Side-chain edits in a minibinder against a Knr4/Smi1-like protein

The target is a Knr4/Smi1-like domain-containing protein from Pseudomonadota: MIPPQLISLIEKQPGNIHRANTESVVEALKALDISLESEFAEFFLNYVITFFKSTASNEELCDIAEPSNEIEVGTDFIHEVWELPENFICLTTVQGEGCYLYDKKNGEVLDFSLAQRAEFLAGKVGLKWNTFFDFLTWYLS

The starting binder has 81 residues: RRRRRRRRSRRKRRKYRRLVRILEKILERFQEYLERFRRRRDDDDDEDDEEEREEFRKKLGVIDLLIEMLEKLKRKMEEAQ

Here is the predicted structure of the unmutated complex.
């Protein structure tokens, strides 16, 4: 269940934010091996990332299906180029100094920085959110 | 069998070309940032401080990492031929 506070924040975002076609989302979730019962899945089955604005971050969130699976693009990039572990899913465009990572094993979101890549790989975790909905609430507040 | 191998190799090469393009754009942005920073430091009115120096060092470290990753990715792309 998406918390009412988070629903209010999402509904303020511009554009056509309500998911009409869930088939492509289900296919993408399965391809990424993400649980259909997860908060991540619940969000993308109901909403489309359009031009979601953040006062807290300059990183741009990606949609899983519309117009295409940009999460897959970023996720391929972080695995192949930055050589991050396979459990991490990239939530944002890979145009900056880092990105936000969804950990599909435990549902956490991590703030990844290229400047701290070696420390991150050694297990030093900086800023994190305990759940995907906590992250989105922070991002959109 | 031979056709399937060629198709997989073409897809892998396309994937790596896309990743190279993304990485090159990222590197370009960092290089543009450093160029703007250098121009500010050449201004007579500029006052450097330790915070600015540290940010510059961090950006140089990231650029070195990006160049290393780009070279590695290009080798992977060549090996996929």

On the target, the site comprises a helical stretch where Val73, Phe77, Val81 and Trp82 lie among acidic Glu70, Asp76 and Glu80, together with loop residues Glu83, Val94 to Glu97, Leu114 and Ala115, and nearby Arg117. Two binder helices cover it. All structures and binding outcomes are computational predictions based on modelled interfaces, not measurements. Each mutant is built on and compared with the template, the best design so far.

Mutant 1. R29M replaces a helix 1 arginine that hydrogen-bonds to the backbone of target Gln95, and K59F removes a helix 2 salt bridge to target Glu97. The model suggests that the binder may well bind just as before, so the template stays. Met29 still rests against Gln95, while Phe59 finds no steady partner. New packing by binder Ile22, Ile26 and Leu65 may offset the lost polar bonds.

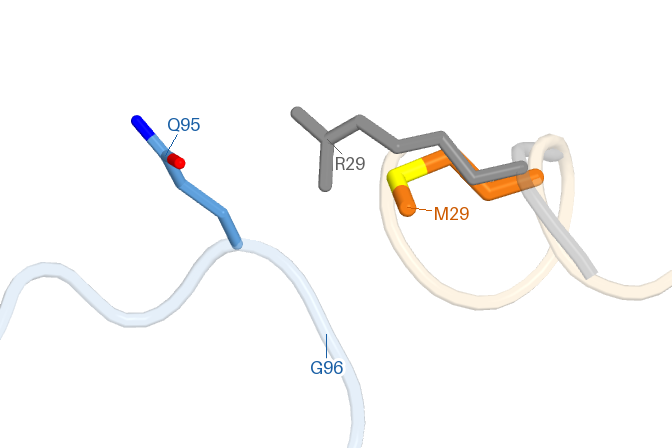
R29M beside target Gln95 and Gly96, with the old side chain gray, the new one orange and target residues blue. Throughout, dashed lines are the polar contacts of just the one model drawn; the discussion ignores those that don't recur across predictions.

Mutant 2. L65D and K76T alter helix 2, where Leu65 grazes target Leu114 and Arg117, and Lys76 hydrogen-bonds to the backbone of target Glu80. The predicted grip is far looser than before. No reliable binding mode emerges. A carboxylate may be unwelcome beside Leu114, and threonine is probably too short to replace lysine, but the two effects cannot be separated.

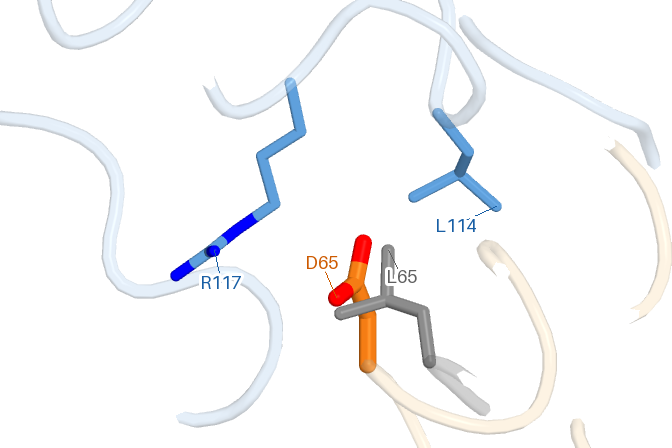
L65D, overlaid on the earlier design's pose, with target Leu114 and Arg117.

Mutant 3. L23V shortens a helix 1 residue lying against target Phe77 and Val81, and K72R changes the helix 2 partner of target Glu83. The pair is a predicted improvement for binding and enters the template. Val23 keeps both contacts and Arg72 keeps the salt bridge. Binder Tyr16, Leu19 and Ile26 gain packing on target Glu80, Asp76 and Gly96, respectively, although binder Val62 leaves target Leu114. Helix 1 may seat more closely, but neither edit can be credited alone.

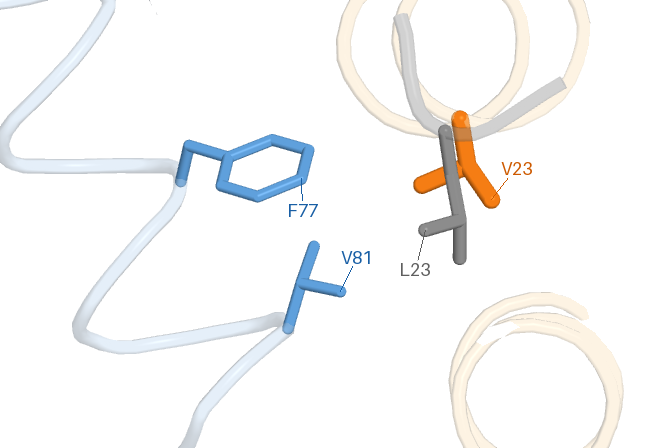
L23V with target Phe77 and Val81.

Mutant 4. R29L, F30W and L73P replace binder residues that meet target Gln95, Glu97 and Val81, respectively. With these in place, the binder is predicted to underperform the template by a wide margin. The model cannot place it with confidence. Proline is a plausible cause because it lacks the backbone amide hydrogen that helix 2 needs, though the other edits may contribute.

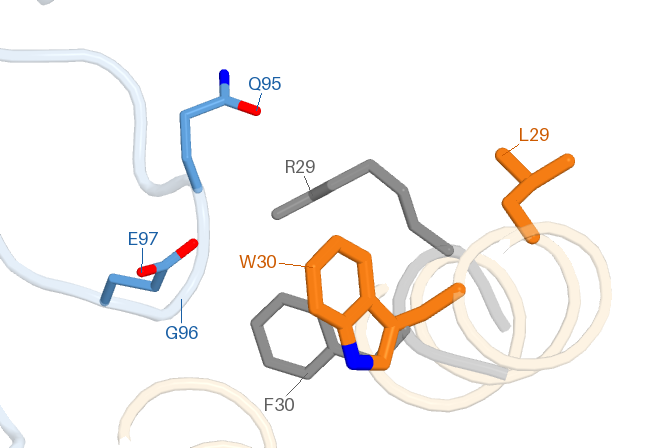
R29L and F30W, superimposed on the earlier design's pose, with target Gln95, Gly96 and Glu97.

Mutant 5. I22D, L65I and M69Y change three hydrophobic contacts: Ile22 with target Phe77, Leu65 with target Leu114, and Met69 with target Val81, Trp82 and Arg117. The computed result is a large loss in affinity. The bound arrangement becomes uncertain. Burying aspartate against an aromatic ring is probably costly, and rigid tyrosine may not fit where flexible methionine does.

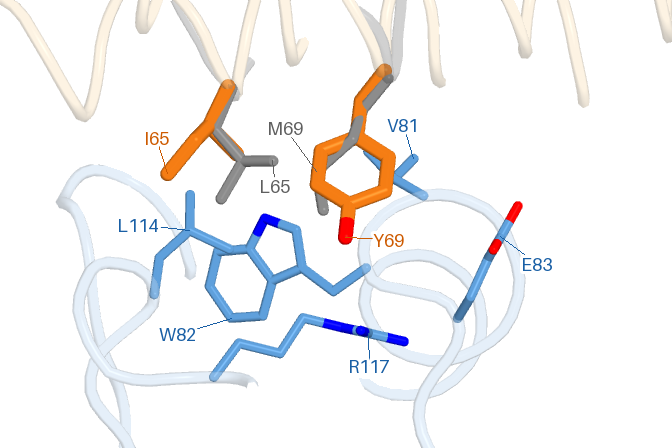
M69Y and L65I with target Val81, Trp82, Glu83, Leu114 and Arg117.

Mutant 6. L19W enlarges a helix 1 residue nestled among target Asp76, Phe77, Glu80 and Val81, and R72N removes the charge paired with target Glu83. Given these edits, the binder is expected to bind worse. Trp19 retains the same neighbours, and Asn72 makes only a hydrogen bond to Glu83. Nearby packing shifts, with binder Val23 losing target Val81. Both the extra bulk and the lost charge could be responsible.

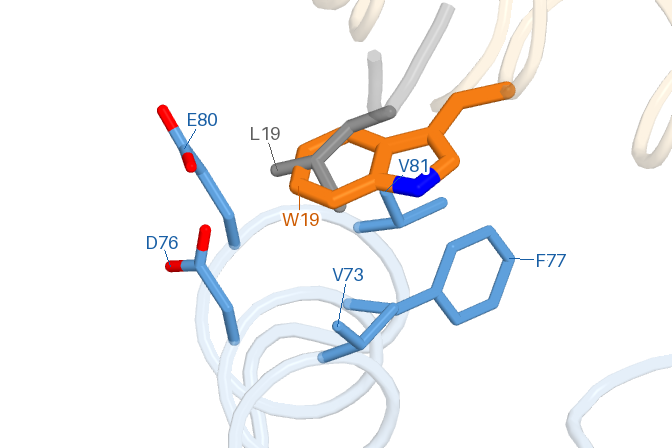
L19W with target Val73, Asp76, Phe77, Glu80 and Val81.

Mutant 7. R29N, F30L and K59H all face one target loop, where Arg29 bonds to the Gln95 backbone, Phe30 leans on Glu97 and Lys59 pairs with that glutamate's charge. The binder may well bind less avidly, according to the model. Asn29 keeps the backbone bond, Leu30 still touches Glu97, and His59 hydrogen-bonds to it. Farther off, binder Tyr16 loses its hydrogen bond and packing with target Glu80, suggesting that shorter side chains at the loop shift helix 1.

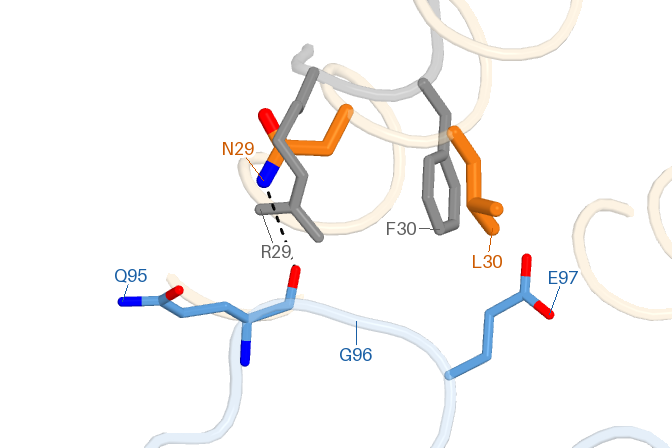
R29N and F30L with target Gln95, Gly96 and Glu97.

Mutant 8. K59Y and R72T replace the helix 2 residues that form salt bridges with target Glu97 and Glu83. The modelled grip is much looser than before. No dependable pose is found. Since mutant 1 tolerates an aromatic residue at position 59, suspicion falls on Thr72 or on losing both bridges together.

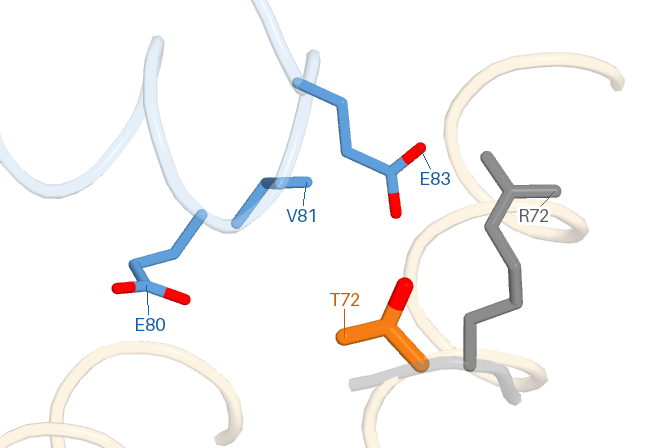
R72T, laid onto the earlier design's pose, with target Glu80, Val81 and Glu83.

Mutant 9. R5E reverses a helix 1 charge that has no steady target contact, and K59Q neutralizes the partner of target Glu97. Together they are a predicted setback for binding. Neither new residue engages the target, and binder Tyr16 loses its hydrogen bond to target Glu80 while binder Ile26 leaves target Gln95. Reduced positive charge may weaken attraction to this acidic site.

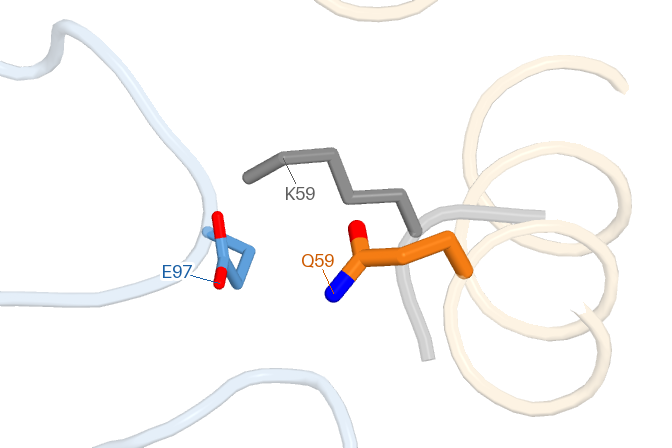
K59Q with target Glu97.

Mutant 10. Y16W, R29K and K59E replace the binder's hydrogen-bond donors to target Glu80 and the Gln95 backbone, and its positive partner for Glu97. In the model, this binder appears to fall far short of the template. Trp16 touches Glu80 without bonding, and Lys29 only brushes Gln95. Glu59 sits close to Glu97, and binder Arg72 approaches target Arg117. Repulsion between the glutamates probably adds to the cost of the lost bonds.

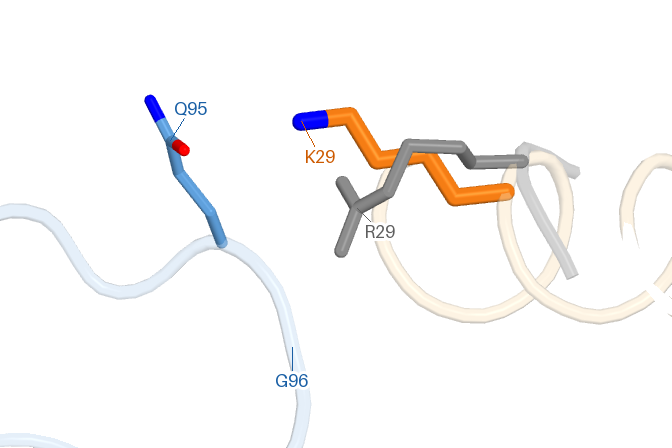
R29K with target Gln95 and Gly96.

Mutant 11. K15M replaces a helix 1 lysine that lies against target Asp76 and Glu80 and forms a salt bridge with the latter. Y33L in helix 1 and G61D in helix 2 change residues without steady target contacts. The computed result is a gain in affinity, and all three join the template. Met15 keeps the packing without the charge, Leu33 and Asp61 stay clear of the target, and binder Phe30 gains target Gly96. The contacts do not readily explain the gain, although replacing glycine may steady helix 2.

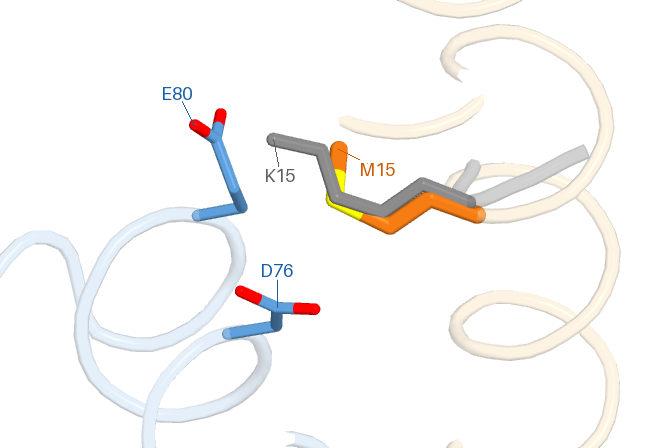
K15M with target Asp76 and Glu80.

Mutant 12. K59R and L73I are conservative helix 2 edits, at the salt bridge to target Glu97 and at a contact with target Val81. The prediction is that the binder will likely bind far worse. Arg59 scarcely reaches Glu97, and Ile73 meets target Glu80 instead of Val81. Side-chain shape seems to matter here even when charge and hydrophobicity are preserved.

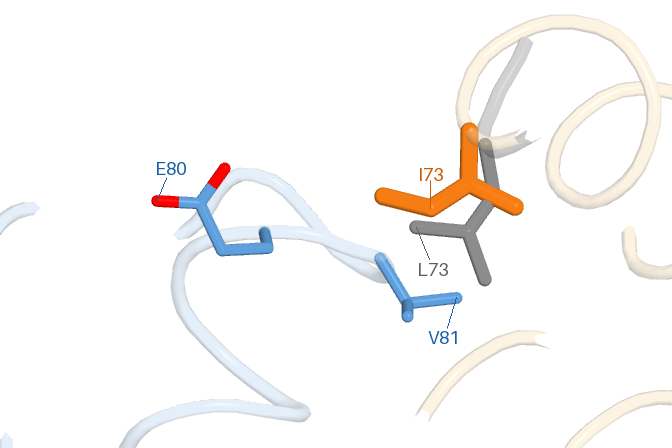
L73I with target Glu80 and Val81.

Mutant 13. F30S removes a ring lying on target Gly96 and Glu97, and K59Q again removes the charge facing Glu97. The model indicates that the binder may well bind less avidly. Neither Ser30 nor Gln59 holds a steady contact, and binder Leu19 and Ile26 lose target Asp76 and Gly96, respectively. Releasing Glu97 from both helices at once probably loosens this end of the interface.

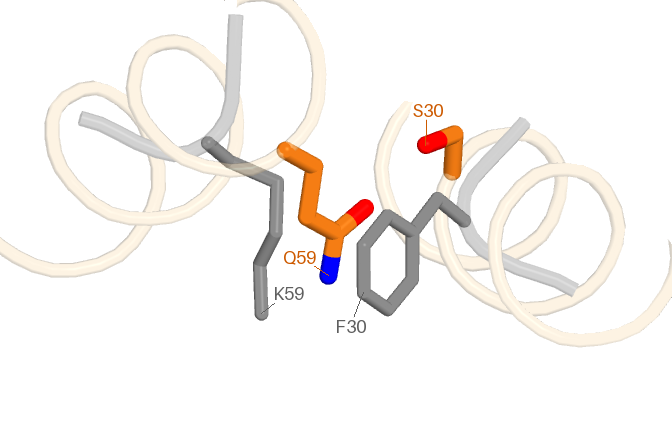
F30S and K59Q, with the old binder laid onto the new pose and no target residue near enough to draw.

Mutant 14. I26Q makes a polar residue of a helix 1 isoleucine that touches target Phe77, Gln95 and Gly96, while K58Q changes a helix 2 residue with no steady partner. The predicted grip is looser than before. Gln26 keeps the loop contacts but loses Phe77, and Gln58 remains unengaged. Lost hydrophobic cover on the ring is the likely reason.

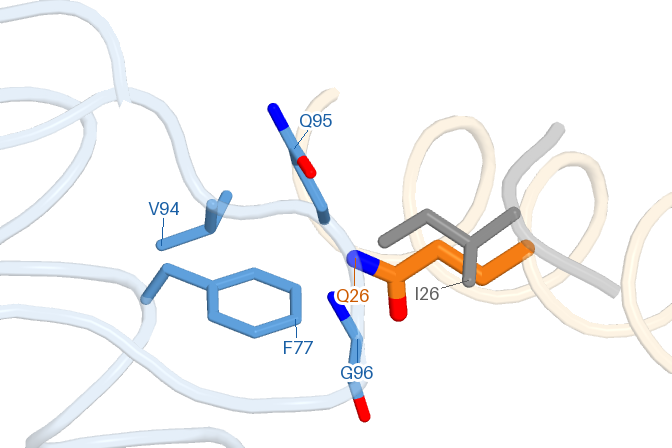
I26Q with target Phe77, Val94, Gln95 and Gly96.

Mutant 15. R29K changes the donor to the backbone of target Gln95, F30S removes the ring on target Gly96 and Glu97, and D43E alters a binder loop residue with no steady target contact. The set is predicted to be about neutral for binding and is not carried forward. Lys29 preserves the backbone bond. Ser30 now hydrogen-bonds to Glu97 and binder Val62 settles against it, perhaps compensating for the lost ring and for the Lys59 salt bridge, which also disappears.

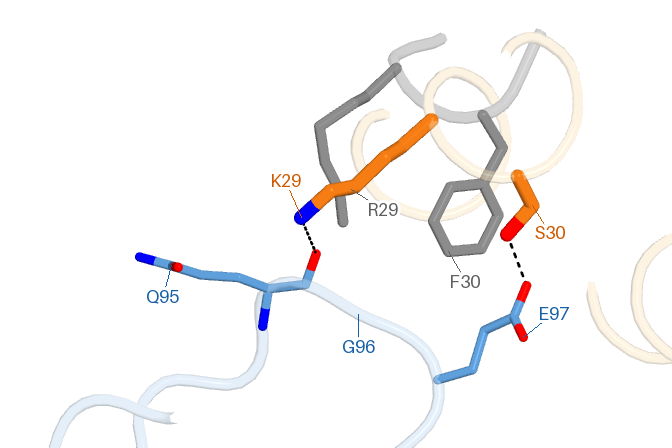
F30S and R29K with target Gln95, Gly96 and Glu97.

Mutant 16. I26Q again replaces the isoleucine against target Phe77, Gln95 and Gly96, now with E68V at a helix 2 position lacking steady contacts. The binder is predicted to underperform the template. Gln26 retains only Gln95, Val68 makes no lasting contact, and binder Met69 loses target Leu114. With mutant 14, this points to I26Q as the shared cause, although it is never tested alone.

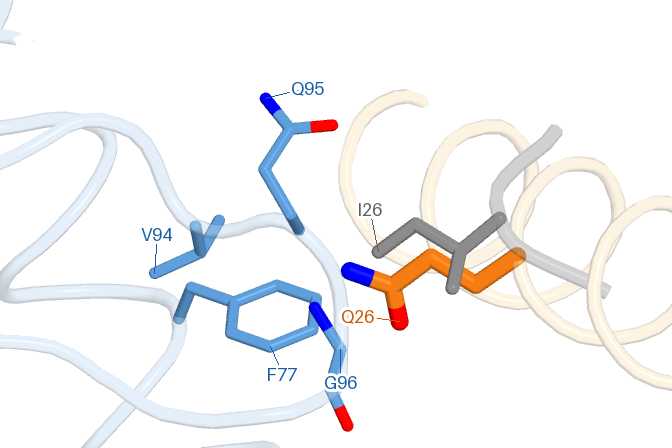
I26Q among target Phe77, Val94, Gln95 and Gly96.

The best design overall is mutant 11, which carries K15M, L23V, Y33L, G61D and K72R and is predicted to bind better than the starting binder: RRRRRRRRSRRKRRMYRRLVRIVEKILERFQELLERFRRRRDDDDDEDDEEEREEFRKKLDVIDLLIEMLERLKRKMEEAQ

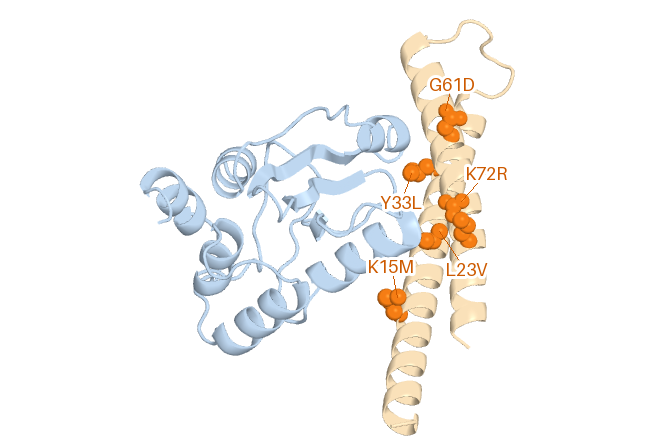
The final complex, with the target pale blue, the binder pale orange and side chains that differ from the start as orange spheres.

The predictions favor a hydrophobic centre of moderately sized side chains. Binder Leu19, Ile22, Val23 and Ile26 cover target Phe77, while Leu19, Val23, Met69 and Leu73 surround target Val81, and Leu65, Leu66 and Met69 meet target Leu114. At the acidic rim, they favor long positive side chains at binder positions 72 and 76 for target Glu83 and Glu80, and tyrosine at 16 to bond with Glu80. Position 15 needs no charge. The target's Gln95 to Glu97 loop is more permissive: binder Arg29, Phe30 and Lys59 serve it well, but each can be replaced when other contacts appear to compensate.

The modelled losses, all from combined edits, argue against polar residues at binder positions 22, 26 and 65, bulky rings at 19 and 69, proline or isoleucine at 73, short neutral residues at 72 and 76, and a negative charge facing target Glu97.